A phenylalanine, with its flat aromatic ring, lies among the strands of the target, an HPF/RaiA family ribosome-associated protein from Pseudomonadota. The binder is a nanobody, and both chains are numbered sequentially rather than by an antibody scheme.

Target: MDTRRVEIQFRHLPPSDAIKEAVRRFFNKLNGLPCSVERCSVRLASERAEPLCGGPYFVHVEVELQGQELAIDQASDVDVYVALLNALRDMHEMVRAAGSKRRCAA

Starting nanobody: QVQLVESGGGLVQPGGSLRLSCVASGFISDRHVYNWFRQAPGKEREFVAGVDVSTDSTYYADSVKGRFTVSRDDAKNTVYLQMNSLKPEDTGVYYCKRFRVRDFDSLWGQGTQVTVSS

This is the structural model for those sequences.
Amino acid sequence: MDTRRVEIQFRHLPPSDAIKEAVRRFFNKLNGLPCSVERCSVRLASERAEPLCGGPYFVHVEVELQGQELAIDQASDVDVYVALLNALRDMHEMVRAAGSKRRCAA
Amino acid sequence: QVQLVESGGGLVQPGGSLRLSCVASGFISDRHVYNWFRQAPGKEREFVAGVDVSTDSTYYADSVKGRFTVSRDDAKNTVYLQMNSLKPEDTGVYYCKRFRVRDFDSLWGQGTQVTVSS
């Protein structure tokens, strides 16, 4: 496992093992596709000075696919994990669609 | 240099309405979120409402849901906060903040005073 291909950063949120696990599982799913994914970067943030009051939470997911950068932003009023899962789902769809158009050499 | 300038604050009676404007001197980008915060005297700055430009999604604190609405006019590089049914507890300085989650970039405006009083 090469953790240098996956980068996760938090702003105004405590790091979370659940989030790290979800991102790792997502990256593994991408490697199951017939396209070569080179890098995955996830950034998560809270916009409150006092995070005890909940959201909004913001998530940026970026994937490098054969030299092309793909990016998704998502947010949630109540749960950063919801924003994350939505962003990962949308990114998976985007990678799959890009692979179909580019005739991946599987 | 990009700057954010808020305007539209003032004195209003309870139950009244105000519309705040946040003008970005450069442009409104599809990679930014524009949030409104407020700070009452002696209290900490709190989130009020915001809009994610890339998705056109809006977000509201529970205390303002149903009363406040965020909107934007990209041709004017302006984000608006429509405040209806104003209460004395809405009194404070309202700040516009531009934020980009990709690199955690943020920028604050100078604020505009809103006073809700009999």

Every structure and effect described here is computed, not measured. The starting nanobody, our first working design, has no reliable predicted position on the target.

## Round 1: positions 102 and 103

With R to Y at position 102 and D to L at position 103, the binder is predicted to stick worse than the working design. Both CDR3 substitutions remove a charge, but neither version docks convincingly, so contacts cannot explain the loss.

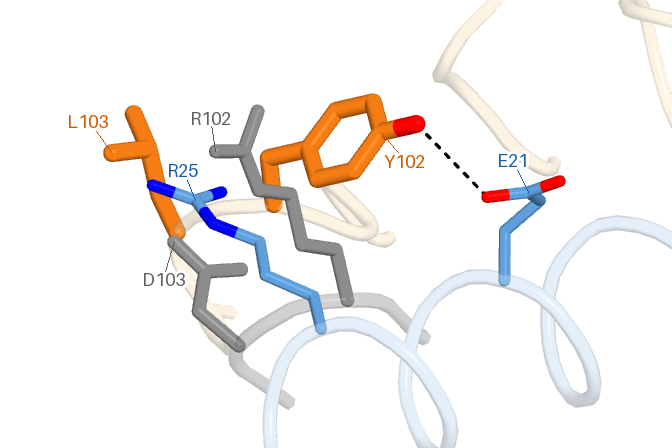
R to Y at 102 and D to L at 103 near target E21 and R25, with the old binder overlaid on the new pose, old side chains gray, new ones orange and target residues blue. The close-ups each come from a single predicted structure, whose polar contacts are dashed; the text counts only contacts that most of the models share.

## Round 2: position 103

Given D to E at position 103, the binder is expected to bind worse. The side chain grows while staying acidic, and the binder remains unplaced.

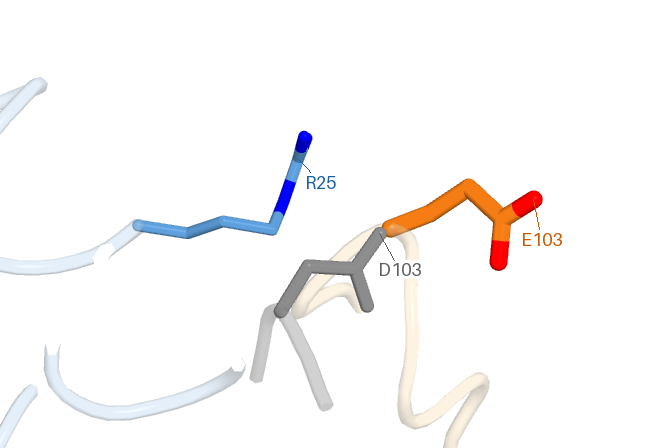
D to E at 103 near target R25, old binder overlaid on the new pose.

## Round 3: positions 99 and 102

Once F to Y at position 99 and R to H at position 102 are made, the predicted grip loosens. CDR3 gains a hydroxyl and loses a firm positive charge, with no dependable pose to separate their effects.

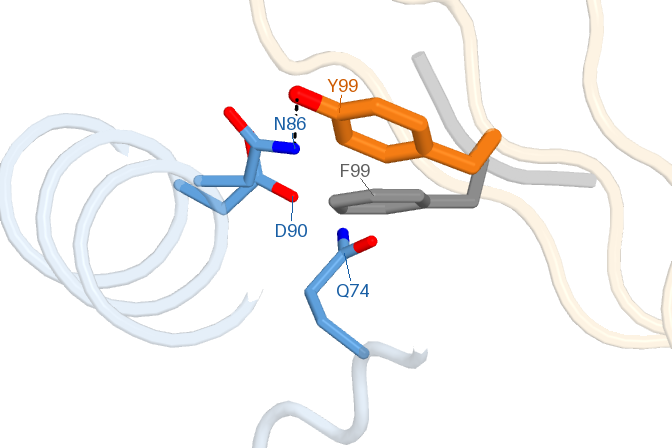
F to Y at 99 near target Q74, N86 and D90, old binder overlaid on the new pose.

## Round 4: position 35

The binder bearing N to K at position 35 is expected to stick less well. CDR1 gains a long, positive side chain, but no trustworthy interface emerges.

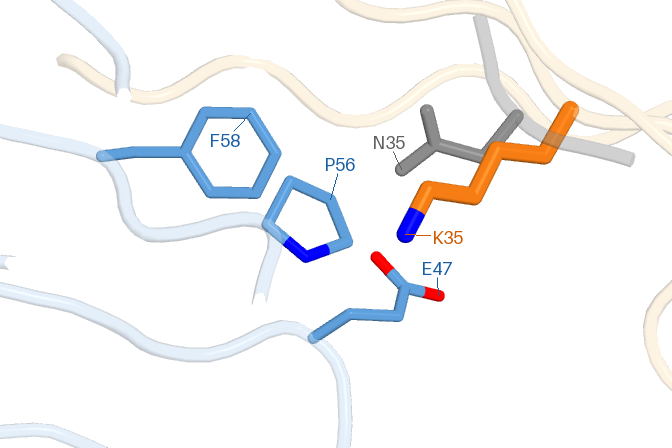
N to K at 35, with target E47, P56 and F58.

## Round 5: positions 102 and 104

With R to A at position 102 and F to W at position 104, predicted binding is worse. One CDR3 side chain shrinks and another grows; placement stays uncertain, and neither can be blamed alone.

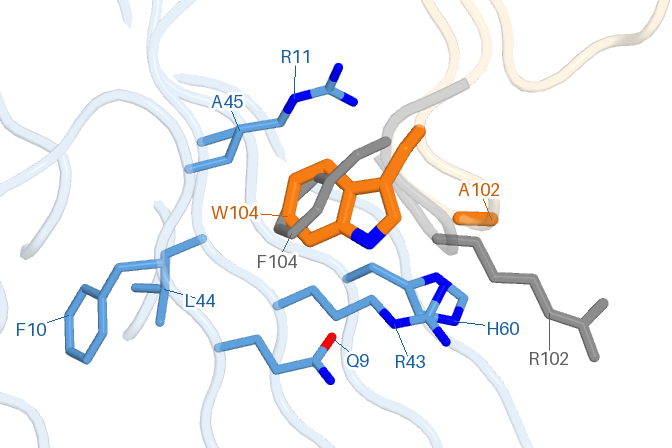
R to A at 102 and F to W at 104, with target Q9 to R11, R43 to A45 and H60.

## Round 6: positions 101 and 104

After V to W at position 101 and F to E at position 104, the modelled grip is looser. CDR3 gains a ring at one position and trades a ring for an acid at the other, still without docking clearly.

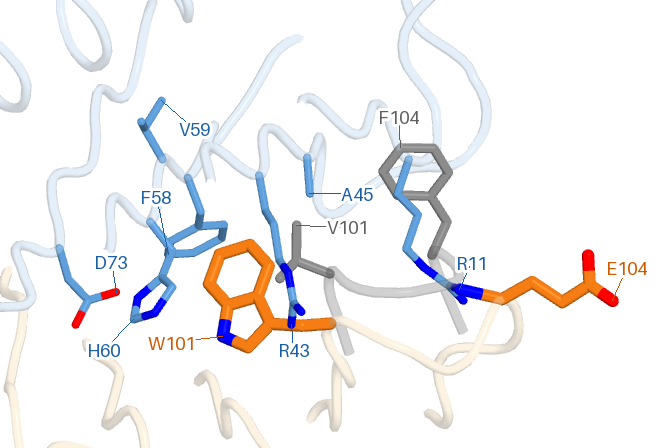
V to W at 101 and F to E at 104 near target R11, R43, F58 and H60, old binder overlaid on the new pose.

## Round 7: positions 54 and 59

Carrying S to T at position 54 and Y to K at position 59, the binder is predicted to stick worse. These CDR2 substitutions add a methyl group and a charge, but give no credible contacts to interpret.

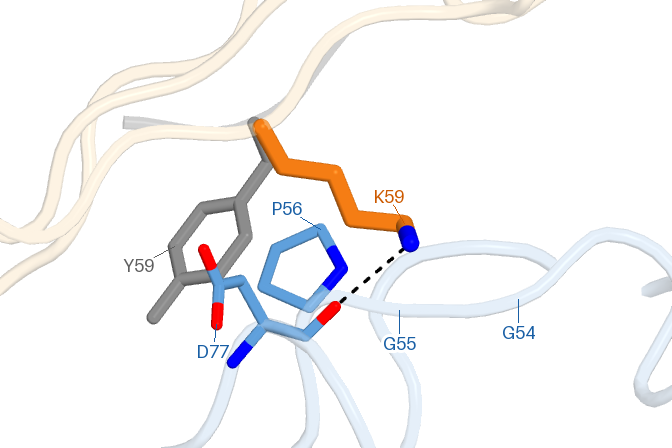
Y to K at 59 near target G54, G55, P56 and D77, old binder overlaid on the new pose.

## Round 8: position 99

If given F to I at position 99, the binder is predicted to bind less well. The side chain stays hydrophobic, so ring shape or size may matter, though no settled pose supports this.

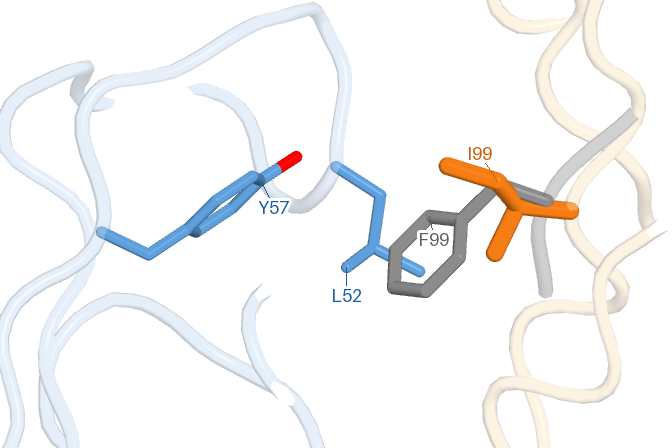
F to I at 99 near target L52 and Y57, old binder overlaid on the new pose.

## Round 9: positions 59 and 99

Once Y to G at position 59 joins F to Y at position 99, the expected grip weakens. CDR2 loses a whole side chain while CDR3 gains a hydroxyl, and the pose stays unresolved.

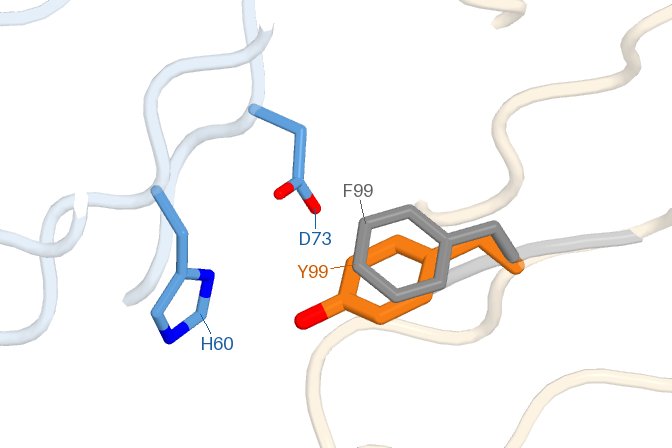
F to Y at 99 near target H60 and D73, old binder overlaid on the new pose.

## Round 10: positions 97 and 104

The binder with K to R at position 97 and F to R at position 104 sticks worse in the prediction. CDR3 becomes more positive and less aromatic without finding a definite site. The starting sequence remains the working design.

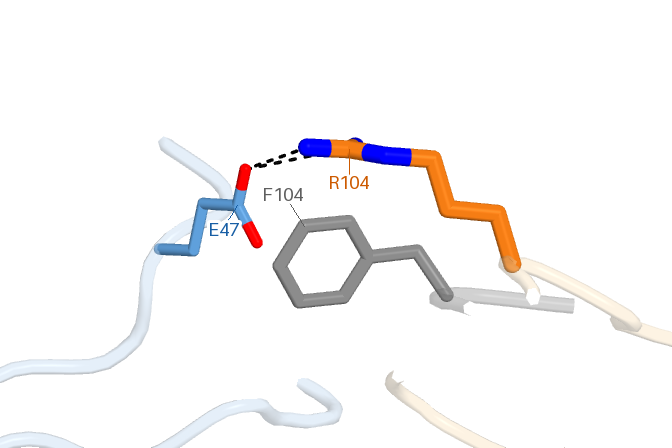
F to R at 104 near target E47, old binder overlaid on the new pose.

## Round 11: position 54

Given S to A at position 54, the binder is predicted to bind better. It now takes up a defined pose, yet A54, in CDR2, makes no consistent target contact. Losing the hydroxyl may act indirectly through the loop; the contacts do not say. The substitution is kept.

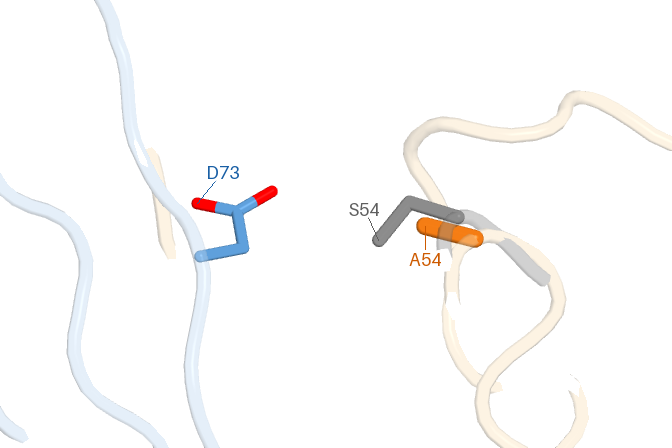
S to A at 54, with target D73.

## Round 12: positions 59 and 102

Once Y to F at position 59 and R to A at position 102 are made, the predicted grip tightens. Binder Y59 lies against target P56, A75 and D77; F59 keeps P56 and D77 and exchanges A75 for S76 and V78. At binder position 102, alanine preserves the backbone hydrogen bond to target R43 and the packing on H60, so neither needs arginine.

Elsewhere, binder D52 gains a hydrogen bond to target S76, and binder V101 meets target Q74. A less polar ring may suit the patch around P56, and removing a positive charge near R43 may ease repulsion, but neither substitution is tested alone. Both are carried forward.

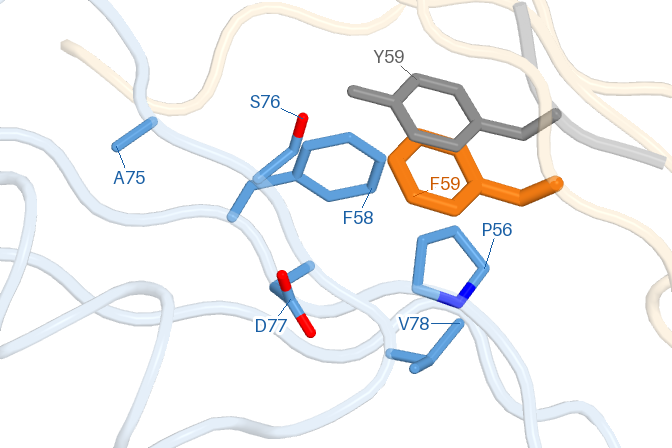
Y to F at 59, with target P56, F58 and A75 to V78.

## Round 13: position 33

The binder bearing V to L at position 33 is predicted to stick far worse than the working design. V33, in CDR1, rests against target F58; with leucine, the binder loses its defined pose. The longer side chain may not fit beside that ring, so valine stays.

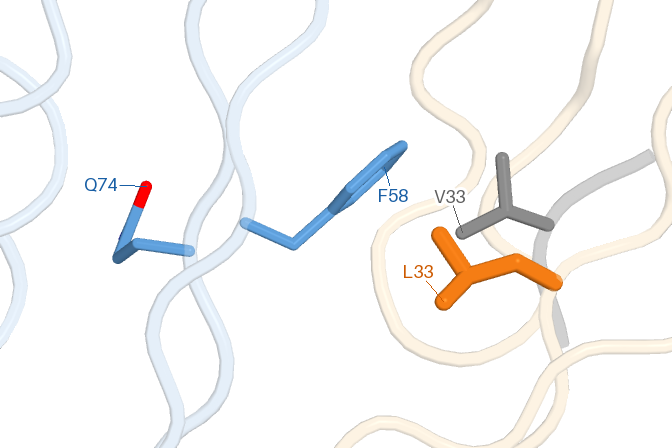
V to L at 33, with target F58 and Q74.

## Round 14: positions 31 and 99

With R to H at position 31 and F to I at position 99, the binder is expected to bind far worse. In the working design, R31 in CDR1 forms a salt bridge with target D73, while F99 lies against target A45, E47 and F58. The variant no longer docks reliably.

Histidine is shorter than arginine and mostly neutral, and isoleucine lacks a flat face, so either could contribute. Isoleucine also fares worse alone in round 8, though in a different background. Neither is kept.

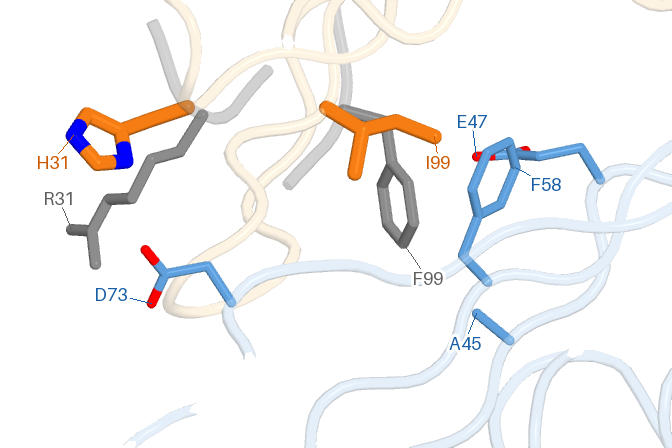
R to H at 31 and F to I at 99 near target A45, E47, F58 and D73, variant overlaid on the earlier pose.

## Round 15: position 52

Once D to L at position 52 is made, the binder is expected to grip far more tightly. D52, in CDR2, hydrogen-bonds to target Q74 and S76, whereas L52 packs along D73, Q74 and A75. Leucine plausibly helps by covering this strand without placing a negative charge near the acidic D73.

The pose also shifts. Binder F59 gains target F58 and A75 but leaves V78, and binder F104 gains target F10. Binder F99 and V101 lose target F58 and Q74, respectively. Some of the benefit may come from this reseating. The variant becomes the working design.

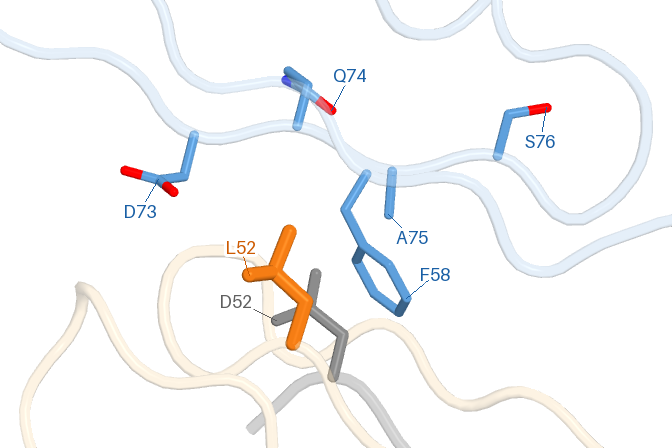
D to L at 52, with target F58 and D73 to S76.

## Round 16: position 104

With F to I at position 104, the binder is predicted to stick far worse. F104 spans target Q9, F10 and R11 on one strand and R43, L44 and A45 on another. I104 retains the backbone hydrogen bond to R11 but loses that packing, suggesting that a broad ring is needed to reach both strands.

Binder F99 moves from target A45 to F58, and binder D103 gains a backbone hydrogen bond to target R43, without making up the loss. Phenylalanine stays.

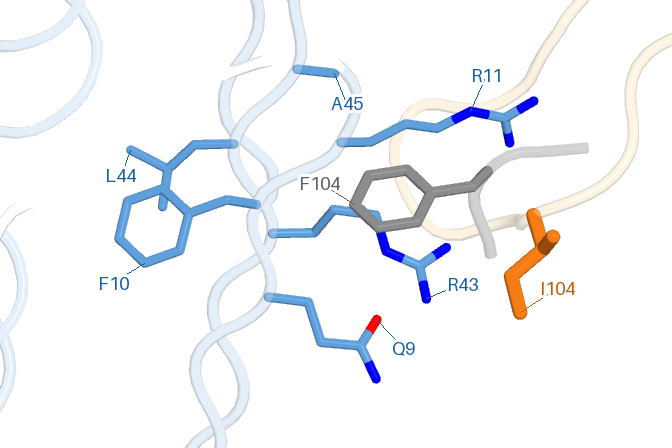
F to I at 104, with target Q9 to R11 and R43 to A45.

## The resulting design

The best design comes from round 15 and combines D to L at 52, S to A at 54, Y to F at 59 and R to A at 102. It is predicted to bind far better than the start, with moderate confidence in the interface.

Final nanobody: QVQLVESGGGLVQPGGSLRLSCVASGFISDRHVYNWFRQAPGKEREFVAGVLVATDSTFYADSVKGRFTVSRDDAKNTVYLQMNSLKPEDTGVYYCKRFRVADFDSLWGQGTQVTVSS

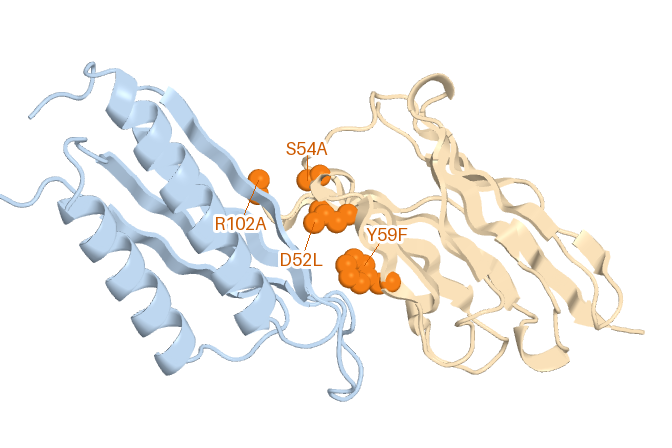
The whole final complex, target pale blue and binder pale orange, with side chains that differ from the start as orange spheres.

## What this target wants

The predictions favor mostly nonpolar side chains laid across the target's strands. Around target F58, they favor a compact valine at binder position 33 and a phenylalanine at 59, which also reaches P56 and A75 to D77. Along target D73 to A75, leucine at 52 is preferred to aspartate, despite the hydrogen bonds given up. Alanine at 54 helps without steady contact.

In CDR3, F104 bridges the strands bearing target F10 and L44, F99 covers A45 and E47, and V101 meets R43 and F58 to H60. A small residue suffices at 102, where the backbone bonds to R43. Binder K97 forms a salt bridge with target E47, and framework F47 rests on target R48 and P56, though neither is tested alone.

The predictions argue against lengthening valine 33 to leucine, returning an acid to 52, or replacing the ring at 99 or 104 with isoleucine.